A tyrosine on a β-strand, set among aliphatic side chains and flanked by charged ones, distinguished the site on the target, a translation elongation factor-like protein from bacterial candidate phyla. The binder was an antibody Fv.

Target sequence: MAEGKVIGKVTHYYDKLGVAIVELADTLKVGDKVKFVKGDSELEQAIESMQIERAAVDSAKKGAVIGVKANEPVKEGAVVYMA

Starting design: VH: EVQLQESGPSLVKPSQTLSLTCSVTGDSITDKSYSWIRKFPGNKLEYMGYISDSGSTDYHPSLKSRISITRDTSKNQHYLQLSSVTTEDTATYYCANLLQFYWGEGTLVTVSA VL: DIVLTQSPATLSVTPGDSVSLSCRASQSVSKVLHWYQQKSHESPRLLIKYASHLASGIPSRFSGSGSGTDFTLSINSVETEDFGMYFCQQDYTDLITFGGGTKLEIK

The predicted pose of the binder on its target:
């Protein structure tokens, strides 16, 4: 299956908090739909909020490390695609 | 911008309960999780526990029998209680959001007879 | 518990020197290791997150590297405001731990 544009990669998932840490390879904005993929595991969701340290942000660029709330558990190392 | 401020008594007697408040401004405490950390004389940092956005708690195993972290969402505050204190509990106490890397100013609590 | 061992305990340097601080984890923490600076009477200040990512507002003379068990914080050309305590911290596991710290002091 061809996947969409690569947006980033999950560096870590805080299971008890439901938060994925994503290192961005391209721009991501609140409202974008993304797909987390590792092996047979897939999760598609809209991005409802993003955090860079103390600040909530509406968009983040390549190279940023952001926190996003994941609707279901995601695996460390999952690739994030634009959906 | 989120800010955290610890408050409470600076002197507590042995065997009493240490009680501290973390006041949060700039965000709702139901949106994030918050932790309590302490720094002992000699600069050792110890994670004590957290309270999640839903109100669930988790505690350091060494403190589990003595610690309680609670909140009041109407006041946007978290609370630390540590019972049966000894002089070894003398430390600077911080509330923090460790996922977003921001800390309160800290408050020194001395446990002394 | 994941033990973080920082070395050296104390570094005495002259402003302008470049230094490296070590943090070693007792088991792998992947890249989930963070570096803080703490000066007297202040709260910890984030320098580096996730091993190598410079925190917002932190001068580029600070950098971090490492993965797994061995991590390094580097300060290129130490400035007078850099003296103080440096801590590493992991939250790879639910039980968050801190290193014992390195004191950076003026020679």
């Amino acid at each position: 299956m061809a996947e969409g544009k690569v947006i980033g990669k999950v560096t870590h998932y805080y299971d008890k908090l439901g938060v994925a840490i994503v290192e961005l390879a391209d721009t991501l904005k609140v409202g974008d739909k993304v797909k987390f993929v590792k092996g047979d595991s897939e999760l598609e969701q809209a991005i409802e909020s993003m955090q860079i340290e103390r600040a909530a942000v509406d968009s983040a660029k390549k190279g940023a490390v952001i926190g996003v709330k994941a609707n279901e558990p995601v695996k460390e190392g999952a690739v994030v695609y634009m959906a | 911008e989120v800010q955290l401020q610890e408050s409470g008594p600076s002197l507590v007697k042995p065997s009493q309960t240490l009680s501290l408040t973390c006041s949060v401004t700039g965000d709702s405490i139901t949106d994030k999780s918050y932790s309590w950390i302490r720094k002992f004389p000699g600069n050792k940092l110890e994670y004590m526990g957290y309270i999640s956005d839903s109100g669930s708690t988790d505690y350091h195993p060494s403190l589990k029998s003595r610690i309680s972290i609670t909140r009041d969402t109407s006041k946007n505050q978290h609370y630390l209680q540590l019972s049966s204190v000894t002089t070894e509990d003398t430390a600077t106490y911080y509330c923090a959001n460790l996922l977003q890397f921001y800390w309160g100013e800290g408050t020194l609590v001395t446990v002394s007879a | 518990d994941i033990v973080l061992t920082q070395s050296p305990a104390t570094l005495s340097v002259t402003p302008g020197d470049s230094v490296s601080l070590s943090c070693r984890a007792s088991q792998s923490v992947s890249k989930v290791l963070h570096w803080y600076q703490q000066k007297s009477h202040e709260s910890p200040r984030l320098l580096i997150k996730y091993a190598s990512h410079l925190a917002s507002g932190i001068p580029s003379r600070f950098s971090g590297s490492g993965s797994g068990t061995d991590f390094t914080l580097s300060i290129n050309s130490v400035e007078t405001e850099d003296f103080g305590m440096y801590f590493c911290q992991q939250d790879y596991t639910d039980l968050i731990t801190f290193g014992g710290g390195t004191k950076l002091e003026i020679k």

All structures were predicted, and every effect described here rested on a computed assessment of the interface, not on measurement. Binder residues are marked HC (heavy chain) or LC (light chain) and numbered sequentially along each chain; unmarked residues belong to the target. The starting design served as the initial running best.

## Step 1: HC position 58

HC p.Asp58Pro removed a CDR-H2 aspartate that formed a salt bridge with target Lys16. Were it adopted, the prediction indicated, the target would be held far more weakly. No reliable binding arrangement emerged. Loss of the charge pair was a plausible cause, although proline may also have strained the backbone.

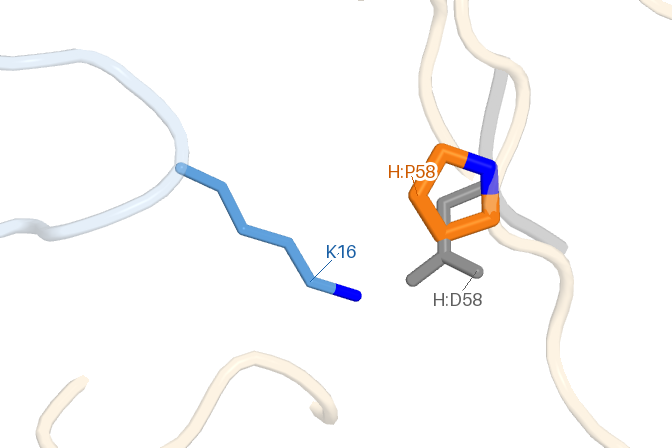
HC p.Asp58Pro overlaid on the earlier pose near Lys16, with the old side chain gray, the new one orange and target residues blue. Here and below, any dashes link polar atoms that lie close in one sampled model; some don't hold up in repeat predictions, and the text doesn't count them.

## Step 2: HC positions 99 and 102, LC position 55

HC p.Leu99Ile, HC p.Tyr102Ala and LC p.Ala55Pro altered residues that respectively lay against Tyr14 and Val19, rested on Arg54 and grazed Glu53. Together they yielded a far looser predicted binder, which could not be placed with confidence. Disturbed CDR-H3 packing may have contributed, but no replacement could be singled out.

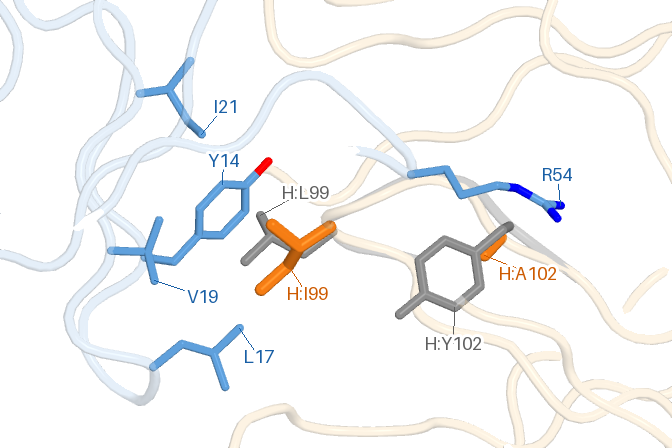
HC p.Leu99Ile and HC p.Tyr102Ala overlaid on the earlier pose, with Tyr14, Leu17, Val19, Ile21 and Arg54.

## Step 3: HC positions 53, 99 and 101

HC p.Asp53Leu removed the salt-bridge partner of Lys69, HC p.Leu99Arg changed the leucine on Tyr14 and Val19, and HC p.Phe101Leu altered a marginal neighbour of Glu53. The sequence containing them bound far more loosely in the model, and its position was uncertain. Forcing arginine against a hydrophobic patch was one possible cause.

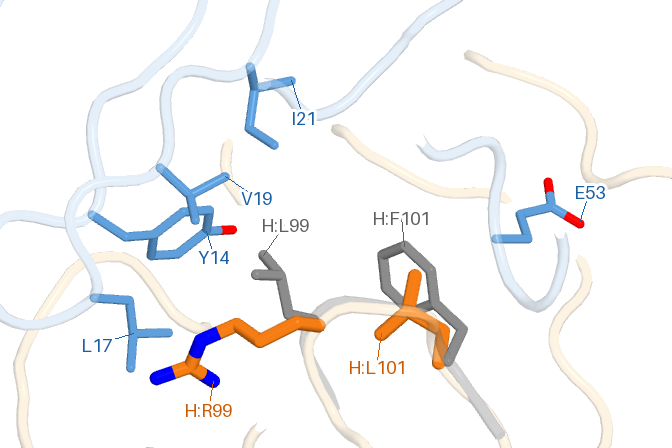
HC p.Leu99Arg and HC p.Phe101Leu overlaid on the earlier pose, with Tyr14, Leu17, Val19, Ile21 and Glu53.

## Step 4: HC positions 32 and 100, LC position 49

This step combined HC p.Lys32Leu, HC p.Gln100Met and LC p.Lys49Leu. HC Lys32 had brushed Gln51, HC Gln100 had touched Glu53 and shared a backbone hydrogen bond with Arg54, and LC Lys49 had formed a salt bridge with Glu53. Were these adopted, the target would be expected to be held about equally tightly, and they were not retained.

HC Leu32 made no stable contact, HC Met100 lay along Gln51, Glu53, Arg54 and Ala55, and LC Leu49 still touched Glu53. The wider packing, with a new hydrogen bond from LC His53 to Gly63, may have offset the lost polar interactions.

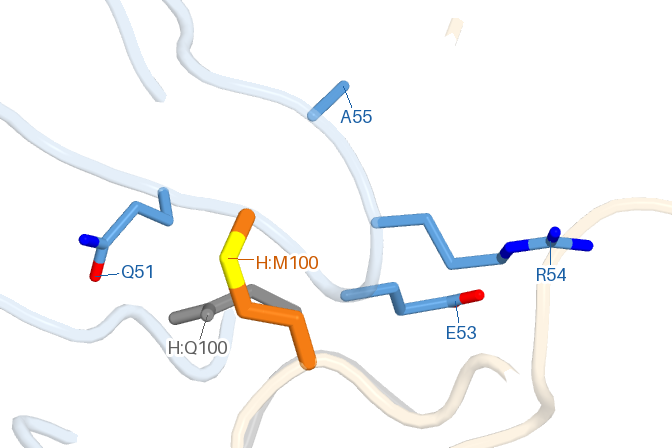
HC p.Gln100Met with Gln51, Glu53, Arg54 and Ala55.

## Step 5: HC position 58

HC p.Asp58Thr put a neutral residue in place of the aspartate paired with Lys16. Applied to this binder, it yielded a far looser predicted complex with no dependable geometry. Since threonine lacks proline's backbone restriction, the missing negative charge was the simplest explanation for both results.

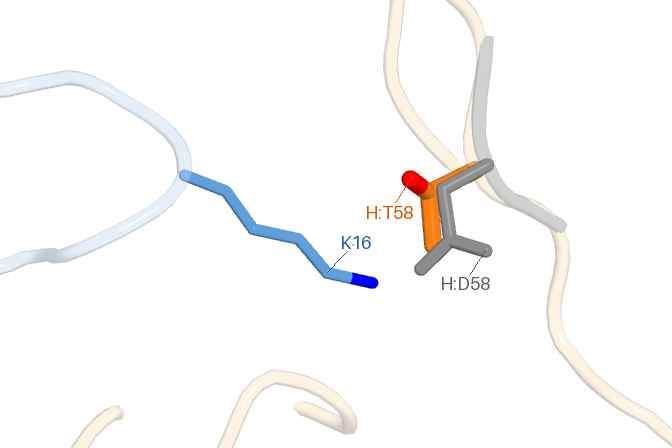
HC p.Asp58Thr overlaid on the earlier pose near Lys16.

## Step 6: HC position 56

HC p.Ser56Asp changed a CDR-H2 serine with no consistent target contact. The sequence containing it was predicted to bind more tightly and became the running best. The aspartate made no consistent contact either, so direct interactions did not explain the gain; longer-range attraction to target lysines remained a conjecture.

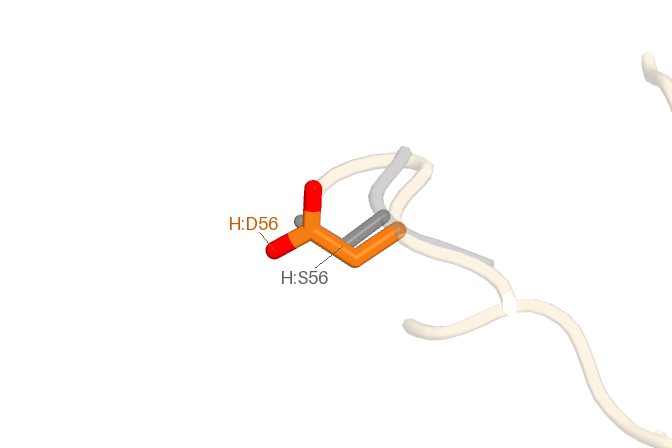
HC p.Ser56Asp, with no target residue close enough to be drawn.

## Step 7: HC position 52

HC p.Ser52Tyr enlarged another CDR-H2 serine that lacked a stable contact. With it adopted, the target was predicted to be held more tightly, and it was carried forward. The tyrosine lay against Lys16 and Leu17, while HC Tyr50 and HC Leu99 also gained contact with Leu17 relative to the preceding design. The ring probably helped enclose this hydrophobic part of the target's helix.

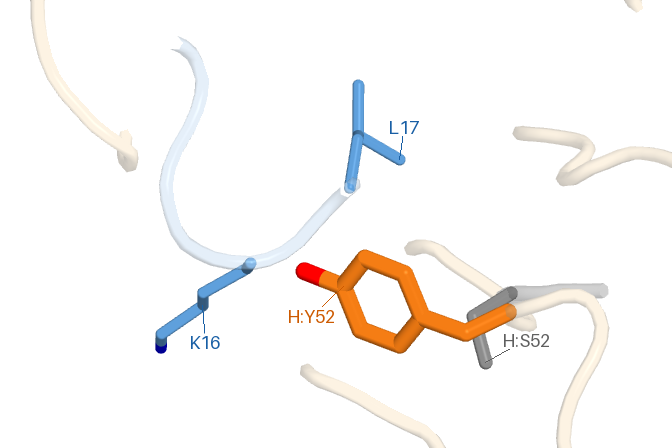
HC p.Ser52Tyr with Lys16 and Leu17.

## Step 8: HC position 33

HC p.Ser33Arg lengthened a CDR-H1 residue that only just reached Leu17. It yielded a far looser binder in the prediction. The antibody sat differently on the target, and the arginine found no lasting partner, suggesting that a large cation could not be accommodated beside Leu17.

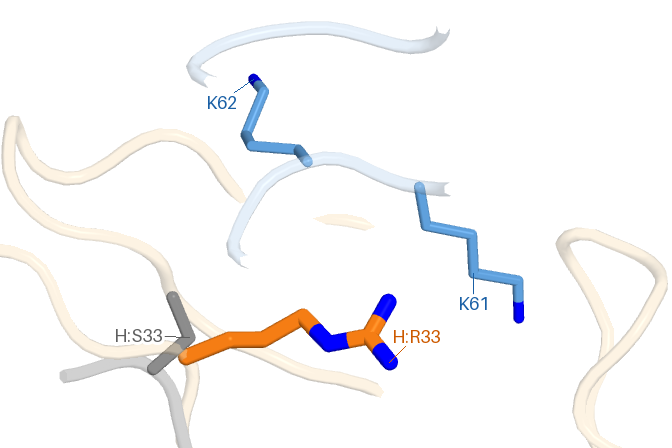
HC p.Ser33Arg with Lys61 and Lys62, the old binder overlaid on the new pose.

## Step 9: HC positions 29, 31 and 102

HC p.Ile29Lys and HC p.Asp31Phe changed two CDR-H1 residues without stable contacts, while HC p.Tyr102Phe removed the hydroxyl from the ring on Arg54. The sequence containing all three bound more tightly in the model and became the running best.

HC Lys29 touched Ala56 and hydrogen-bonded through its backbone to Gln51, and HC Phe31 covered Val19, Gln51, Gly67, Val68 and Lys69. HC Phe102 stayed on Arg54, joined by HC Val2. The newly buried surface apparently outweighed the loss of the HC Asp53–Lys69 salt bridge and the HC Gln100–Arg54 backbone bond, though this step did not separate the contributions.

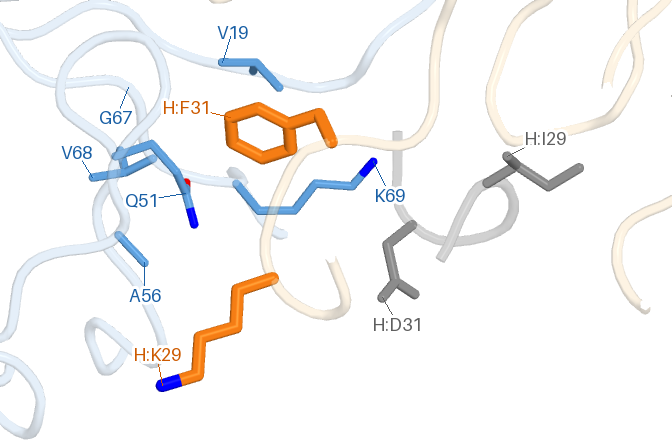
HC p.Asp31Phe and HC p.Ile29Lys with Val19, Gln51, Ala56, Gly67, Val68 and Lys69, the old binder overlaid on the new pose.

## Step 10: HC position 29

HC p.Lys29Ile restored the original residue where lysine had met Gln51 and Ala56. Were it adopted, the target would be held more weakly, according to the model, so the lysine stayed. Isoleucine made no lasting contact, HC Phe31 left Val19 and Gln51, and HC Val2 left Arg54, although the HC Asp53–Lys69 bridge returned. This position had thus contributed to the preceding gain, perhaps by influencing how the loop sat.

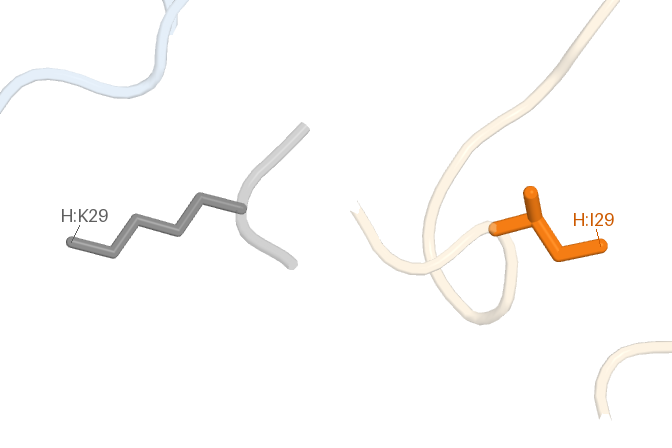
HC p.Lys29Ile, the old binder overlaid on the new pose, with no target residue near enough to draw.

## Step 11: HC position 31

HC p.Phe31Ile exchanged the ring spanning Val19, Gln51 and Gly67 to Lys69 for a smaller hydrophobe. It yielded a binder predicted to be roughly equivalent to the running best, which was kept. Isoleucine reached only Gln51 and Lys69, and LC Ser56 lost a hydrogen bond to Glu53. Recovery of the HC Asp53–Lys69 bridge and the HC Gln100–Arg54 backbone bond may have compensated.

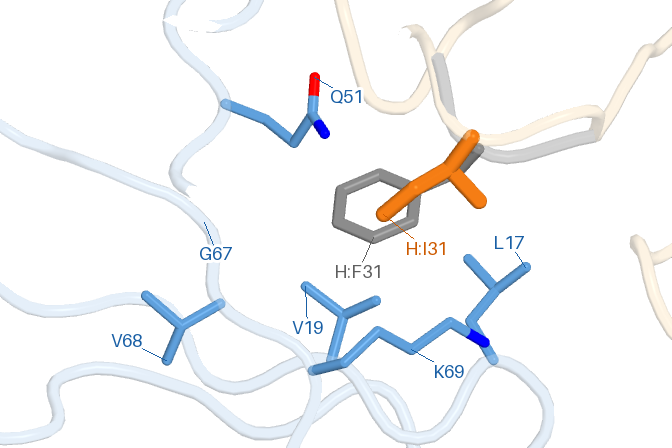
HC p.Phe31Ile with Leu17, Val19, Gln51, Gly67, Val68 and Lys69.

## Step 12: LC position 49

LC p.Lys49Phe removed a framework lysine that paired with Glu53 and hydrogen-bonded to the Val65 backbone. The sequence containing it was predicted to bind more loosely. Phenylalanine merely rested on Glu53, and packing was lost from HC Glu1 and HC Val2 to Arg54 and from HC Lys29 to Ala56. Because leucine had been tolerated here alongside other replacements, ring bulk may have mattered as well as charge.

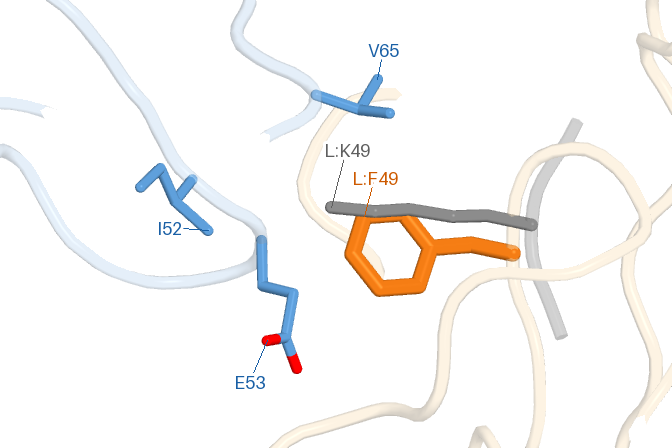
LC p.Lys49Phe with Ile52, Glu53 and Val65.

## Step 13: LC position 56

LC p.Ser56Asn changed a CDR-L2 serine that hydrogen-bonded to Glu53 through both backbone and side chain. Were it adopted, the target would be held about as tightly in the model, and the serine remained. Asparagine preserved the backbone bond and traded the other for packing, seemingly an even exchange.

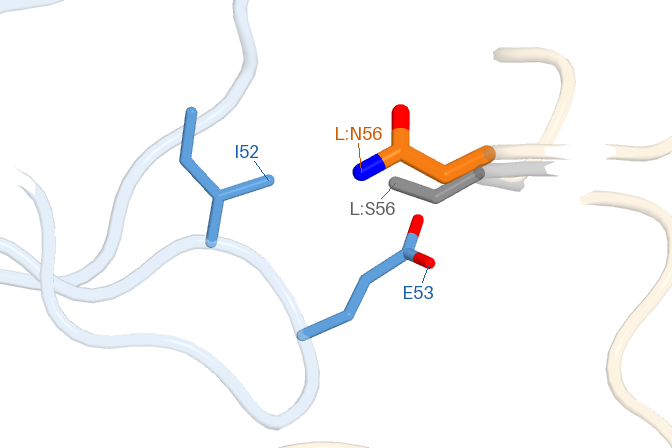
LC p.Ser56Asn with Ile52 and Glu53.

## Step 14: HC positions 31 and 50, LC position 55

HC p.Phe31Ser and HC p.Tyr50Val removed the rings lying on the patch around Val19 and on Leu17, respectively, while LC p.Ala55Lys extended a residue that skimmed Glu53. Together they yielded a looser predicted binder. LC Lys55 lay against Glu53, but LC Leu46 lost that contact, and neither new HC residue engaged the target. HC Val2 also left Arg54, and HC Lys29 left Ala56. Reduced hydrophobic coverage was a likely, though not isolated, cause.

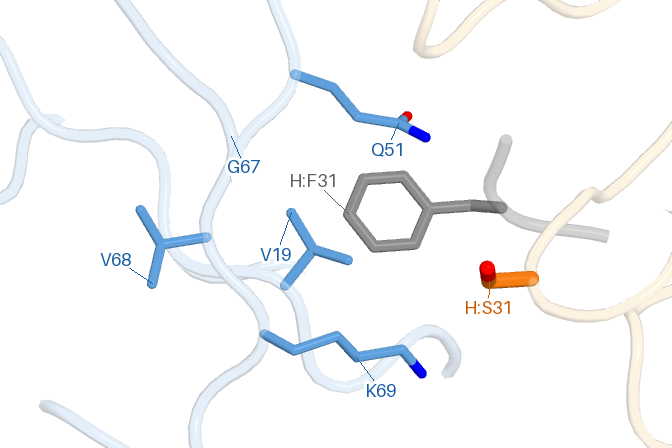
HC p.Phe31Ser with Val19, Gln51, Gly67, Val68 and Lys69.

## Step 15: HC position 29

HC p.Lys29Gln neutralised the residue touching Gln51 and Ala56. The sequence containing it bound with essentially unchanged predicted tightness and was not carried forward. Glutamine had no stable contact, and HC Val2 parted from Arg54. The lysine's charge and contacts therefore seemed dispensable; a flexible polar residue may simply have suited the loop better than β-branched isoleucine.

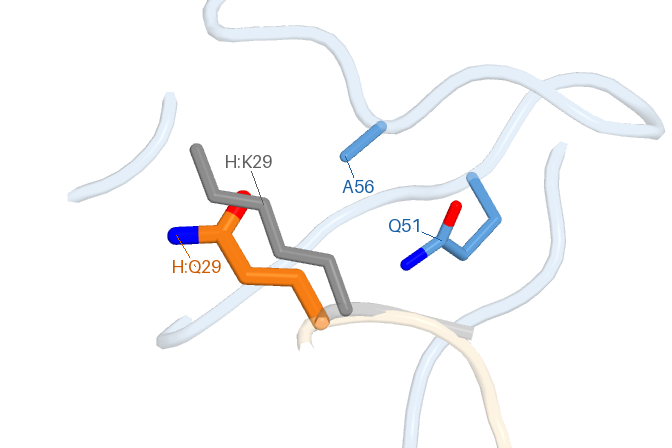
HC p.Lys29Gln with Gln51 and Ala56.

## Step 16: LC positions 32, 91 and 94

LC p.Val32Thr, LC p.Asp91Ser and LC p.Asp94Phe changed, respectively, a packing partner of His12, a hydrogen-bond partner of Tyr14 and a salt-bridge partner of Lys16. Were they adopted, the target would be expected to be held far more weakly. The antibody moved elsewhere, with LC Thr32 grazing Lys35 and the backbones of LC Ser91 and LC Phe94 bonding to Glu42 and Ser41. The combined changes probably removed anchors for the original site.

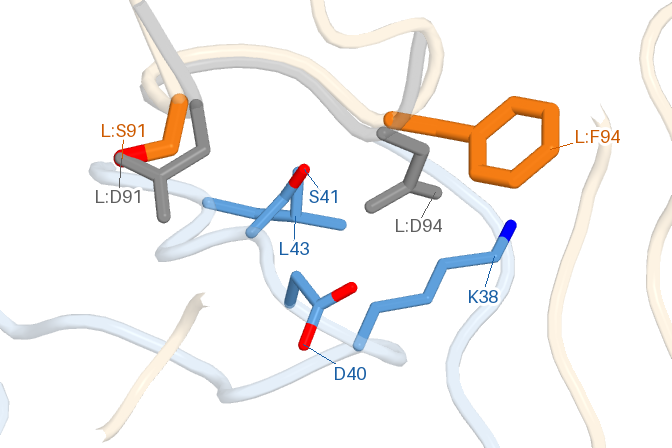
LC p.Asp91Ser and LC p.Asp94Phe with Lys38, Asp40, Ser41 and Leu43, the old binder overlaid on the new pose.

## Step 17: LC position 32

LC p.Val32His put a polar ring in place of the CDR-L1 valine against His12. It yielded a far looser binder in the model. The histidine both touched and hydrogen-bonded to His12, yet the LC Ser30–Glu76 hydrogen bond disappeared, as did packing of HC Tyr50 on Leu17 and HC Val2 on Arg54. The larger residue may have gained its local bond at the expense of the overall fit.

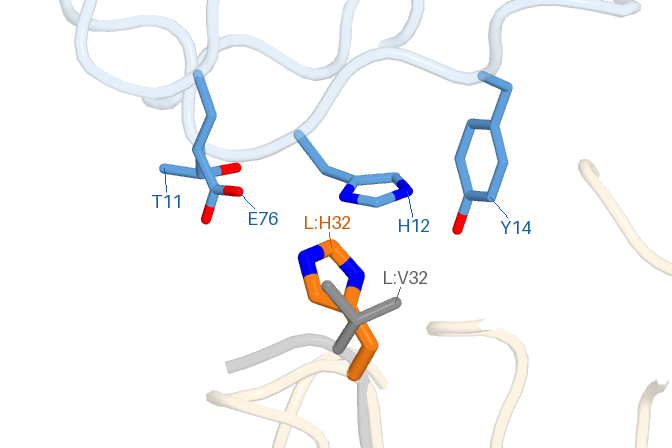
LC p.Val32His with Thr11, His12, Tyr14 and Glu76.

## The resulting design and the preferences of the site

The best design overall arose at step 9 and carried HC p.Ile29Lys, HC p.Asp31Phe, HC p.Ser52Tyr, HC p.Ser56Asp and HC p.Tyr102Phe. Its interface was confidently modelled, and its predicted binding was far tighter than that of the start.

Final sequence: VH: EVQLQESGPSLVKPSQTLSLTCSVTGDSKTFKSYSWIRKFPGNKLEYMGYIYDSGDTDYHPSLKSRISITRDTSKNQHYLQLSSVTTEDTATYYCANLLQFFWGEGTLVTVSA VL: DIVLTQSPATLSVTPGDSVSLSCRASQSVSKVLHWYQQKSHESPRLLIKYASHLASGIPSRFSGSGSGTDFTLSINSVETEDFGMYFCQQDYTDLITFGGGTKLEIK

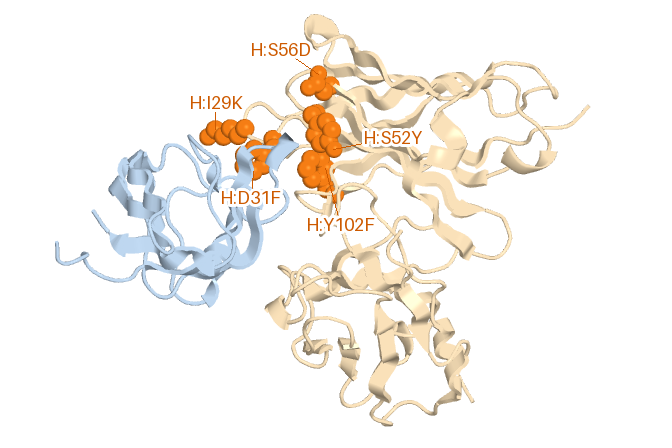
The whole final complex, with the target pale blue, the binder pale orange and side chains differing from the start as orange spheres.

The predictions favored a binder that combined hydrophobic packing with specific polar anchors. Tyr14 was met by HC Leu99 and by hydrogen bonds from LC Tyr50 and LC Asp91. Lys16 was paired with carboxylates at HC 58 and LC 94, the evidence being clearest for the former. Leu17 suited aromatic neighbours at HC 50 and HC 52. Glu53 was served by LC Lys49 and the backbone at LC 56, and Arg54 by HC Glu1 and a ring at HC 102.

The predictions also favored phenylalanine or isoleucine at HC 31, a flexible polar residue at HC 29 and, for reasons the contacts did not reveal, aspartate at HC 56. They argued against neutralising HC Asp58, against arginine at HC 33, and against histidine at LC 32 or phenylalanine at LC 49. Changes to HC Leu99 or the CDR-L3 aspartates were disfavored too, although these were tested only in combination.